The target was AlgR, a bacterial two-component response regulator of the LytT family.

Target sequence: MDKVTQRQQIAAKTYRGVELIPTENIYYFLADQKYVSVRHKNGSVLIDETLKELEQEFGNRFIRIHRNALISLDYLDGLELVSAGQYQVRCREIDERLAVSRRHLPTLRNKIFHL

Starting minibinder sequence: MLRELKEVYREAARKLHEEGPETAARYFLKALEELLRRAESERDRRLVESIKARVVRGIKASEKAGDDAPFMRALFMGLFEASEELEARQ

This is the structural model for those sequences.
């Protein structure tokens, strides 16, 4: 895994201009069909990159937990059972919880136990 | 209902990204009212009502904070959670 060319900041184009987000401040990426929401210490911003591109670049720091979600390993705080067979991840410092898909649960669980 | 909801969220996200939060919010609330009229079950109606309530709270929080983040969370976390619930039913 080549880590020497990872961006230290992500530039987000908004309707008002460009915001620079330090990648160390990012809790998770959450996609819809066209945009990715970047949740970070100072709020949220939209980018038009894909989760696939982000996962390829940042795969050592973020893990896929859902087809639509990457979560930071630095801020991953736990894996919680919510109901029969359904799990969520919790991030440090924030209150939202993100569902873990059945497909991604085994890989996530394995990663947590080897952190 | 899931397909229609995804289309509403996609257009709202496009408007937020290209036109700003006020335009996105107006579109989203109008589209949710239309989905309420077309809802075929009480379960779908309650889901859409809960999404609308979350969006309204997010808009108000964003206005108070002077910041788009609460509205964005309402939009993207709302779709994520609704998607999971509707797909889990199938």
């Amino acid at each position: 895994m080549d880590k020497v060319t990872q961006r230290q900041q992500i530039a987000a184009k908004t309707y008002r201009g460009v915001e620079l987000i330090p990648t160390e401040n990012i809790y998770y990426f959450l996609a819809d069909q066209k945009y990715v929401s970047v949740r970070h210490k100072n709020g949220s911003v939209l980018i038009d990159e894909t989760l696939k591109e982000l996962e390829q670049e940042f795969g050592n720091r973020f893990i896929r937990i859902h087809r639509n979600a990457l979560i930071s390993l630095d801020y991953l705080d736990g894996l919680e059972l919510v109901s029969a067979g359904q799990y969520q991840v919790r991030c440090r410092e924030i209150d939202e919880r993100l569902a873990v898909s059945r497909r991604h649960l085994p890989t996530l669980r394995n990663k947590i136990f080897h952190l | 209902m899931l397909r229609e909801l995804k289309e509403v969220y996609r257009e709202a996200a496009r408007k937020l990204h290209e036109e700003g939060p006020e335009t996105a919010a107006r579109y989203f609330l109008k589209a949710l009212e239309e989905l309420l009229r077309r809802a075929e079950s009480e379960r779908d109606r309650r889901l859409v009502e809960s999404i609308k309530a979350r969006v309204v709270r997010g808009i108000k929080a964003s206005e108070k904070a002077g910041d788009d983040a609460p509205f964005m969370r309402a939009l993207f976390m709302g779709l994520f959670e609704a998607s999971e619930e509707l797909e889990a039913r199938q």

All structures and outcomes described here were computed predictions rather than measurements.

F80L+E84W left the binder's predicted hold on the target looser than that of the starting design, which served as the reference. Both edits lay in helix 4, where one replaced an aromatic ring with a smaller aliphatic group and the other replaced an acid with a bulky ring. Neither design could be placed reliably on the target, so no contacts explained the decline. The pair was discarded.

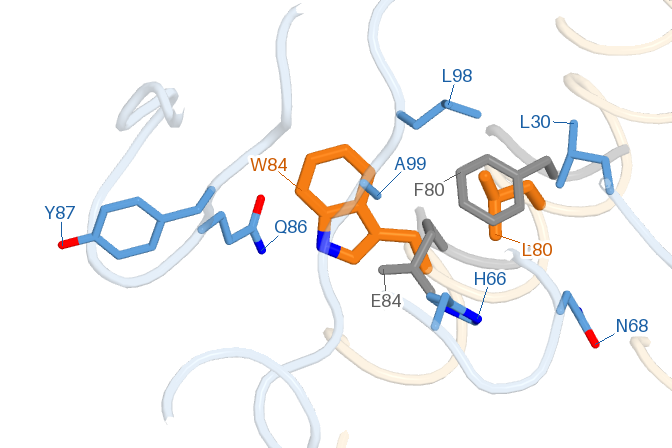
F80L+E84W is shown with old side chains in gray, new ones in orange, and target residues including L30, H66 and N68 in blue. Throughout, dashed lines are the polar contacts of just the one model drawn; a bond that most other predictions lack is treated as absent in the text.

With E84Q, the binder was predicted to bind the target about as before. Glutamine kept the size of this helix 4 side chain while removing its charge, but the binding position remained uncertain. The starting design stayed the reference.

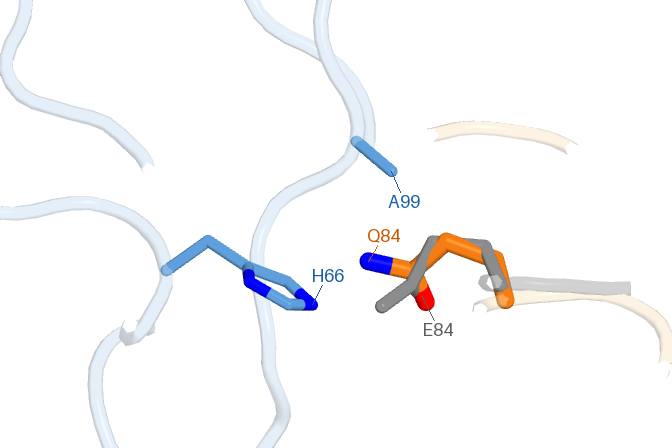
E84Q is shown with target residues H66 and A99.

When R73T was put into helix 4, predicted affinity rose. The binder now took up a defined position, with T73 resting against target E96. Arginine might seem the natural partner for a glutamate, but the result suggested that a compact side chain fitted this site better than a long, charged one. This variant became the reference.

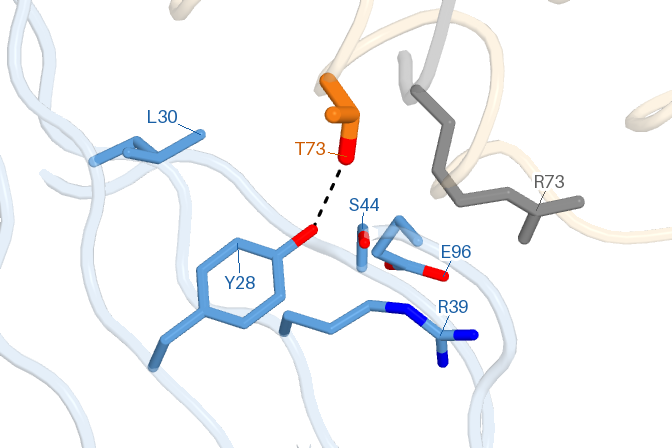
R73T is shown with target residues Y28, L30, R39, S44 and E96.

E18K+D68E loosened the modelled hold relative to the new reference. Beforehand, E18 in helix 1 had only grazed target Y15, and D68 in helix 4 had made no lasting contact. With the first charge reversed and the second side chain lengthened, the binder could no longer be placed with confidence. Such sparse contacts did not reveal which edit was responsible, and both were dropped.

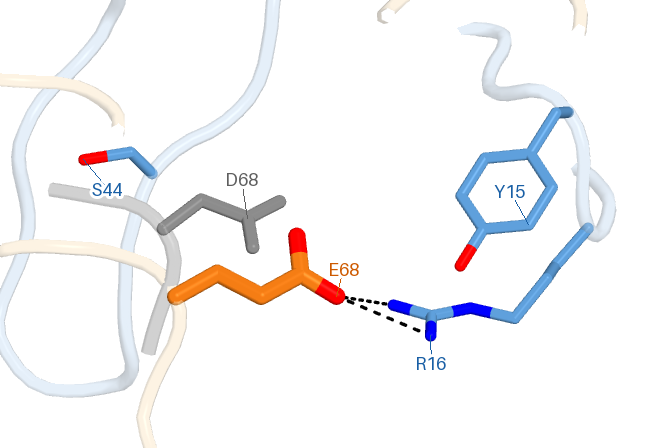
D68E is shown with target residues Y15, R16 and S44.

Carrying D67E+E84T, the binder was expected to bind about as readily as the reference. Loop residue 67 lost its faint contact with target G43. In helix 4, E84 had packed against and hydrogen-bonded to target H66, whereas the shorter threonine only brushed H66 and A99. Elsewhere, binder M77 gained packing against target Y28, while binder H17 lost its packing against target L46. The gain may have offset the losses, and the reference was unchanged.

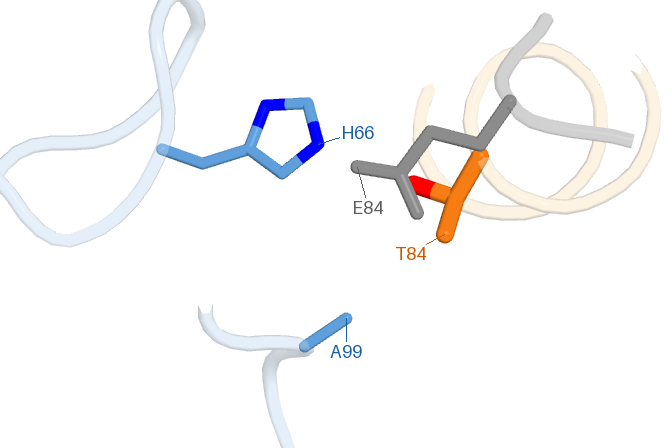
E84T is shown with target H66 and A99, with the old binder superimposed on the new pose.

When K6H was introduced into helix 1, computed affinity held roughly steady. K6 had lain against target Q33 and shared a backbone hydrogen bond with it, while histidine made only light contact. That interaction therefore seemed to contribute little. The edit was not kept.

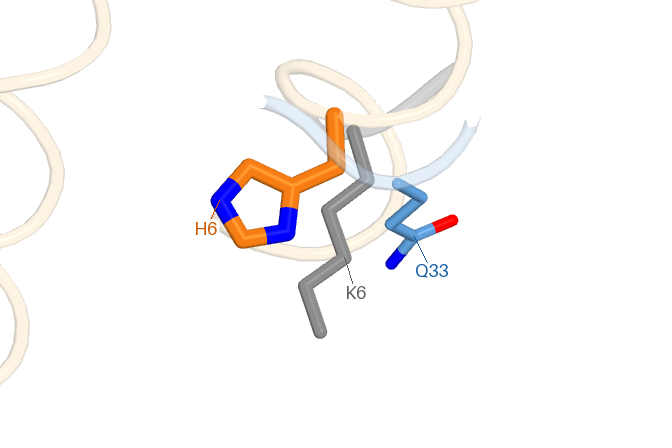
K6H is shown with target residue Q33.

D67Q left the predicted hold looser. The loop aspartate had merely skimmed target G43, yet with the longer, neutral glutamine no dependable binding position emerged. So slight a contact did not explain the result, and D67 was retained.

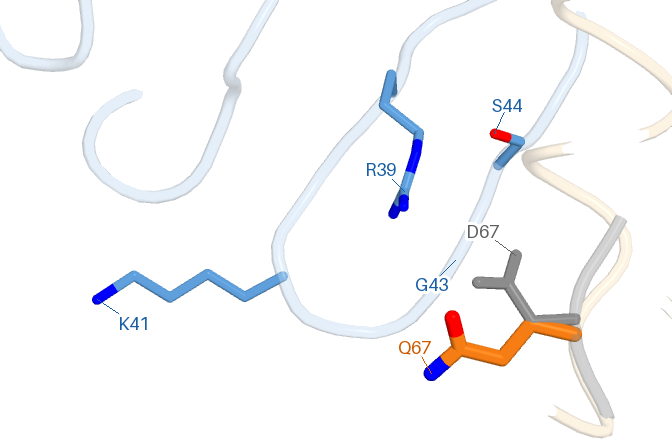
D67Q is shown with target R39, K41, G43 and S44, with the variant superimposed on the earlier design's pose.

With F80N in helix 4, the binder was predicted to bind less readily. F80 had packed against target H66 and N68, and without it the arrangement of the complex became uncertain. A small, polar amide probably could not replace the broad packing surface of the ring. The reference kept its phenylalanine.

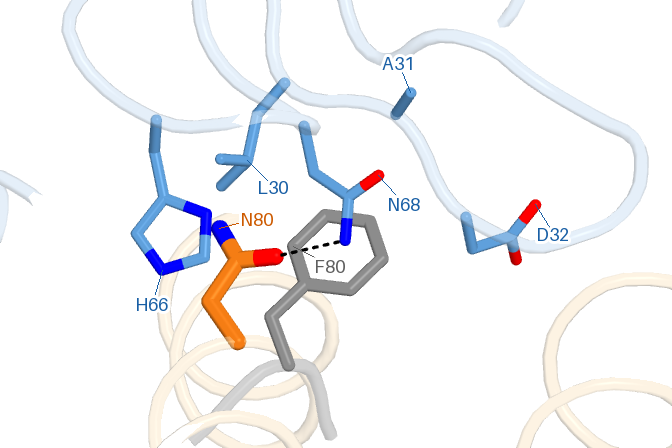
F80N is shown with target residues L30, A31, D32, H66 and N68.

When H17R+T73H was put into the binder, modelled affinity fell. H17 in helix 1 had rested against target Y35 and L46, and T73 in helix 4 against target E96, but the variant had no reliable placement. A histidine ring may have crowded the site where threonine had outperformed arginine, although this pair could not separate the effects of its two edits. It was set aside.

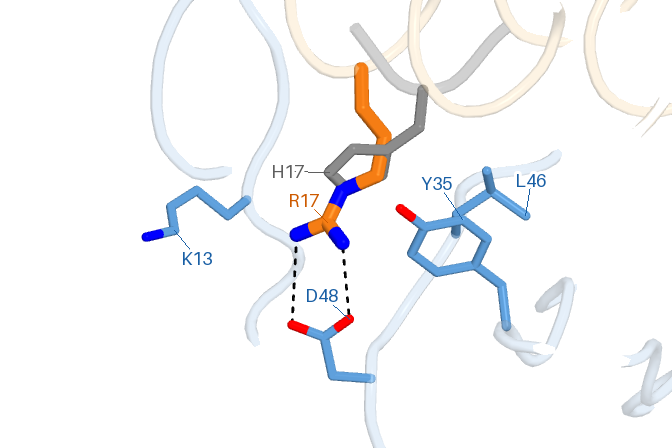
H17R is shown with target residues K13, Y35, L46 and D48.

R10Y+E19K weakened the computed hold on the target. Both positions lay in helix 1, where R10 had made only glancing contact with target Q33, and E19 with target Y15. With an aromatic ring at the first and a reversed charge at the second, the binder had no well-defined position. The faint earlier contacts offered no explanation, and neither edit was kept.

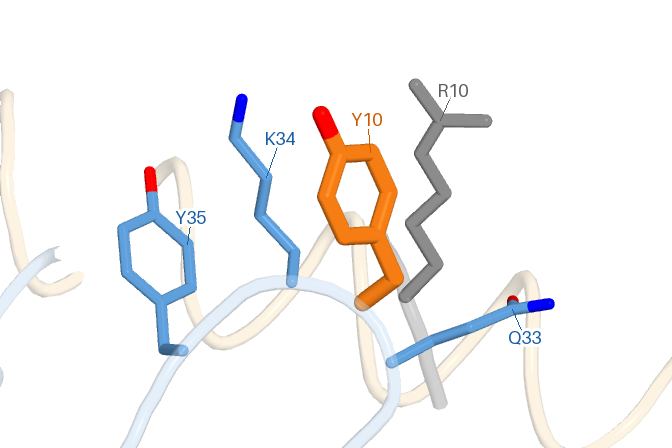
R10Y is shown with target residues Q33, K34 and Y35.

With H17R+M72V, the binder was predicted to bind more readily. R17 in helix 1 gave up the histidine's packing against target L46 but kept that against Y35. It also formed a salt bridge with target D48, a hydrogen bond to the backbone of target K13, and a backbone-to-backbone hydrogen bond with target Y15. In helix 4, M72 had spanned target S44, V45 and L46, whereas the smaller valine packed only against S44. Arginine's reach and positive charge plausibly suited the site beside D48, but neither edit was tested alone. Both entered the reference, showing that an edit from a rejected pair could do well with another partner.

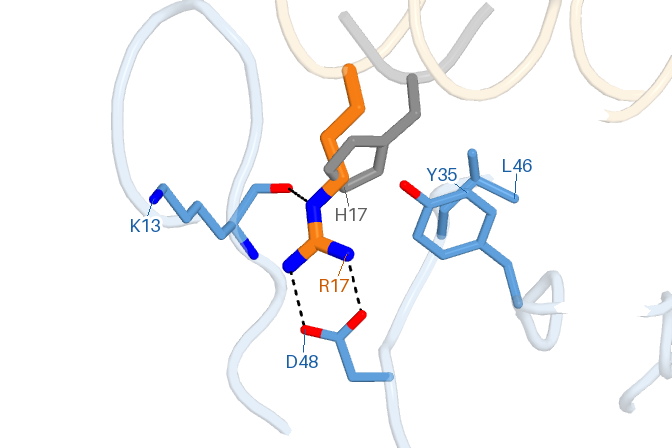
H17R is shown with target residues K13, Y35, L46 and D48.

When D68N was introduced into helix 4, modelled affinity rose. The aspartate had made no persistent contact, but asparagine lay against target S44 and hydrogen-bonded to its backbone. An amide can donate a hydrogen bond where a carboxylate cannot, which may explain why it suited this target strand. Elsewhere, binder R10 gained a hydrogen bond to target Q33, and binder D67 and F76 gained packing against target G43 and A31, respectively. Binder R17 lost its bond to the backbone of target K13, and binder F80 lost packing against target A69. The variant became the reference.

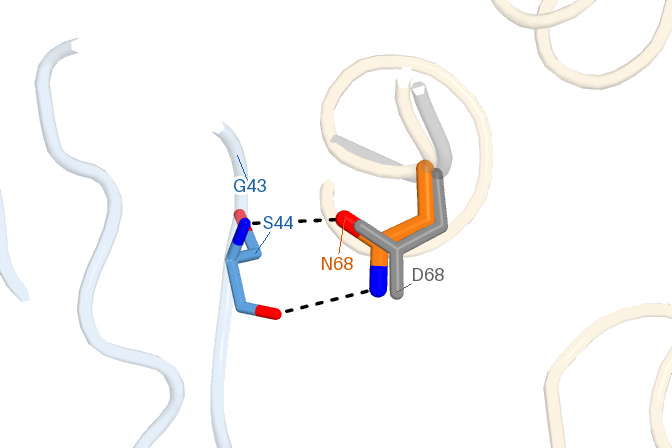
D68N is shown with target G43 and S44, with the old binder superimposed on the new pose.

F76T left the predicted hold far looser. From helix 4, the phenylalanine had covered target L30, A31, D32, Y35, V36, S37 and L46, while threonine reached only S37. Binder R10, D67 and N68 also lost, respectively, the hydrogen bond to target Q33, the packing against G43 and the hydrogen bond to S44. Binder R17 recovered its bond to target K13 and packed against L46, but this evidently did not compensate. The ring appeared to anchor the binder on a broad, partly nonpolar patch, and it was retained.

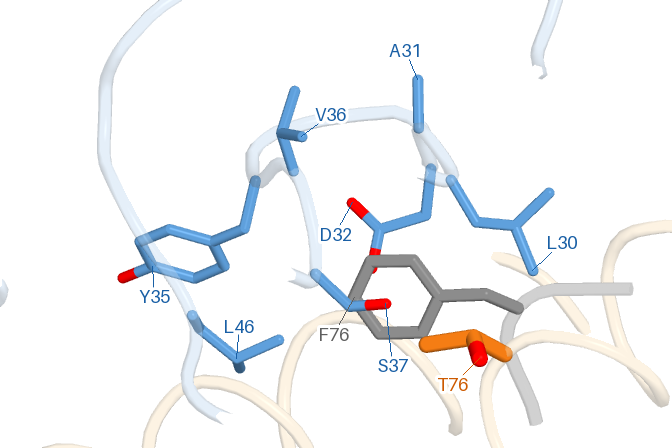
F76T is shown with target residues L30, A31, D32, Y35, V36, S37 and L46.

Carrying D67N+A69G, the binder was expected to bind far more readily. In the loop, N67 kept the aspartate's contact with target G43 and added one with N42. In helix 4, A69 had pressed against target R39 and G43, whereas glycine only brushed those two residues, S44 and E96. Binder T73 also regained packing against target E96. Removing a methyl group and a charge may have let this end of the helix settle more comfortably, although the improvement could not be assigned to either edit. Both were carried into the reference.

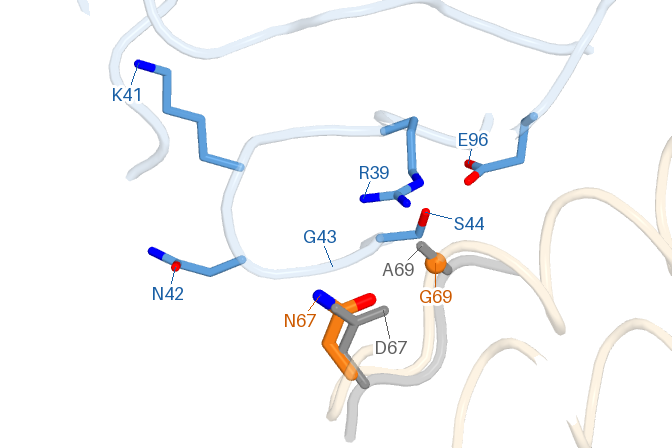
D67N+A69G is shown with target residues R39, K41, N42, G43, S44 and E96.

When R10Q was put into helix 1, computed affinity stayed about level. In the reference, R10 now only grazed target Q33, and glutamine made similarly light contact with target Q33 and K34. The position seemed peripheral, with little need for a positive charge. The edit was not adopted.

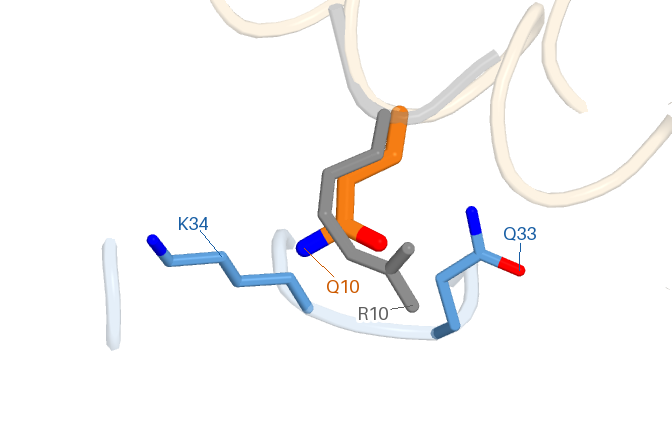
R10Q is shown with target residues Q33 and K34.

Y9H tightened the predicted hold. The helix 1 tyrosine had scarcely reached target Q33, whereas histidine packed against target D32 and formed a hydrogen bond with it. The smaller ring probably placed a donor where the carboxylate could accept it. Binder K6 lost its backbone hydrogen bond to target Q33, an interaction that K6H had already suggested was dispensable. This variant became the reference and was the best design overall. It carried Y9H+H17R+D67N+D68N+A69G+M72V+R73T, had a confidently modelled interface, and was predicted to bind far better than the starting design.

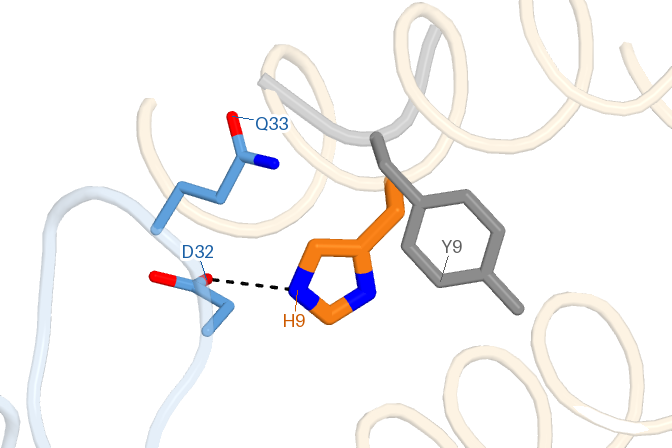
Y9H is shown with target residues D32 and Q33.

Final minibinder sequence: MLRELKEVHREAARKLREEGPETAARYFLKALEELLRRAESERDRRLVESIKARVVRGIKASEKAGNNGPFVTALFMGLFEASEELEARQ

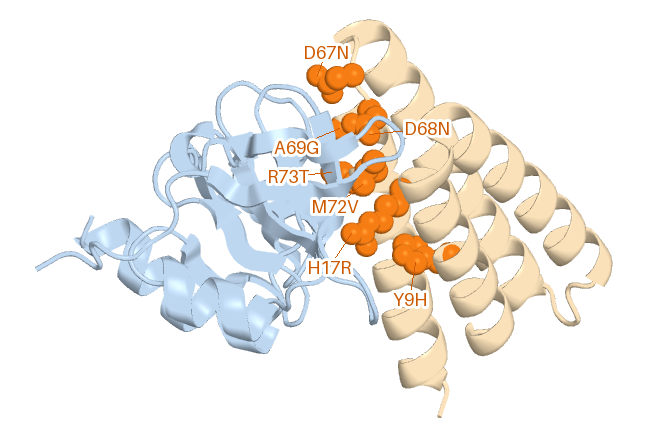
The whole final complex is shown with the target in pale blue, the binder in pale orange, and the side chains that differ from the start as orange spheres.

Against this target, the predictions favored a nonpolar core on binder helix 4. Binder F76 covered target L30, A31, D32, S37 and L46, binder F80 lay against target L30, A31, H66 and N68, and binder M77 met target L98. Beside this core they favored a compact threonine at position 73, which hydrogen-bonded to target Y28 and packed against L30 and E96. Near target N42, G43 and S44, the preferred combination was short, neutral amides at binder positions 67 and 68, glycine at 69 and valine at 72, although only the edit at 68 was tested alone. At the other end of the helix, binder E87 formed a salt bridge with target R67 and binder E84 a hydrogen bond with target H66, though E84 appeared replaceable.

On helix 1, the predictions favored side chains that complemented the target's aspartates, with histidine at position 9 facing D32 and arginine at 17 reaching D48. Binder A13, L16 and P21 added packing against target Y35, L46 and Y15, respectively, while positions 6 and 10 each tolerated a polar substitution. The changes to avoid were small polar replacements for the rings at 76 and 80, glutamine at 67 and, most likely, any bulky side chain at 73.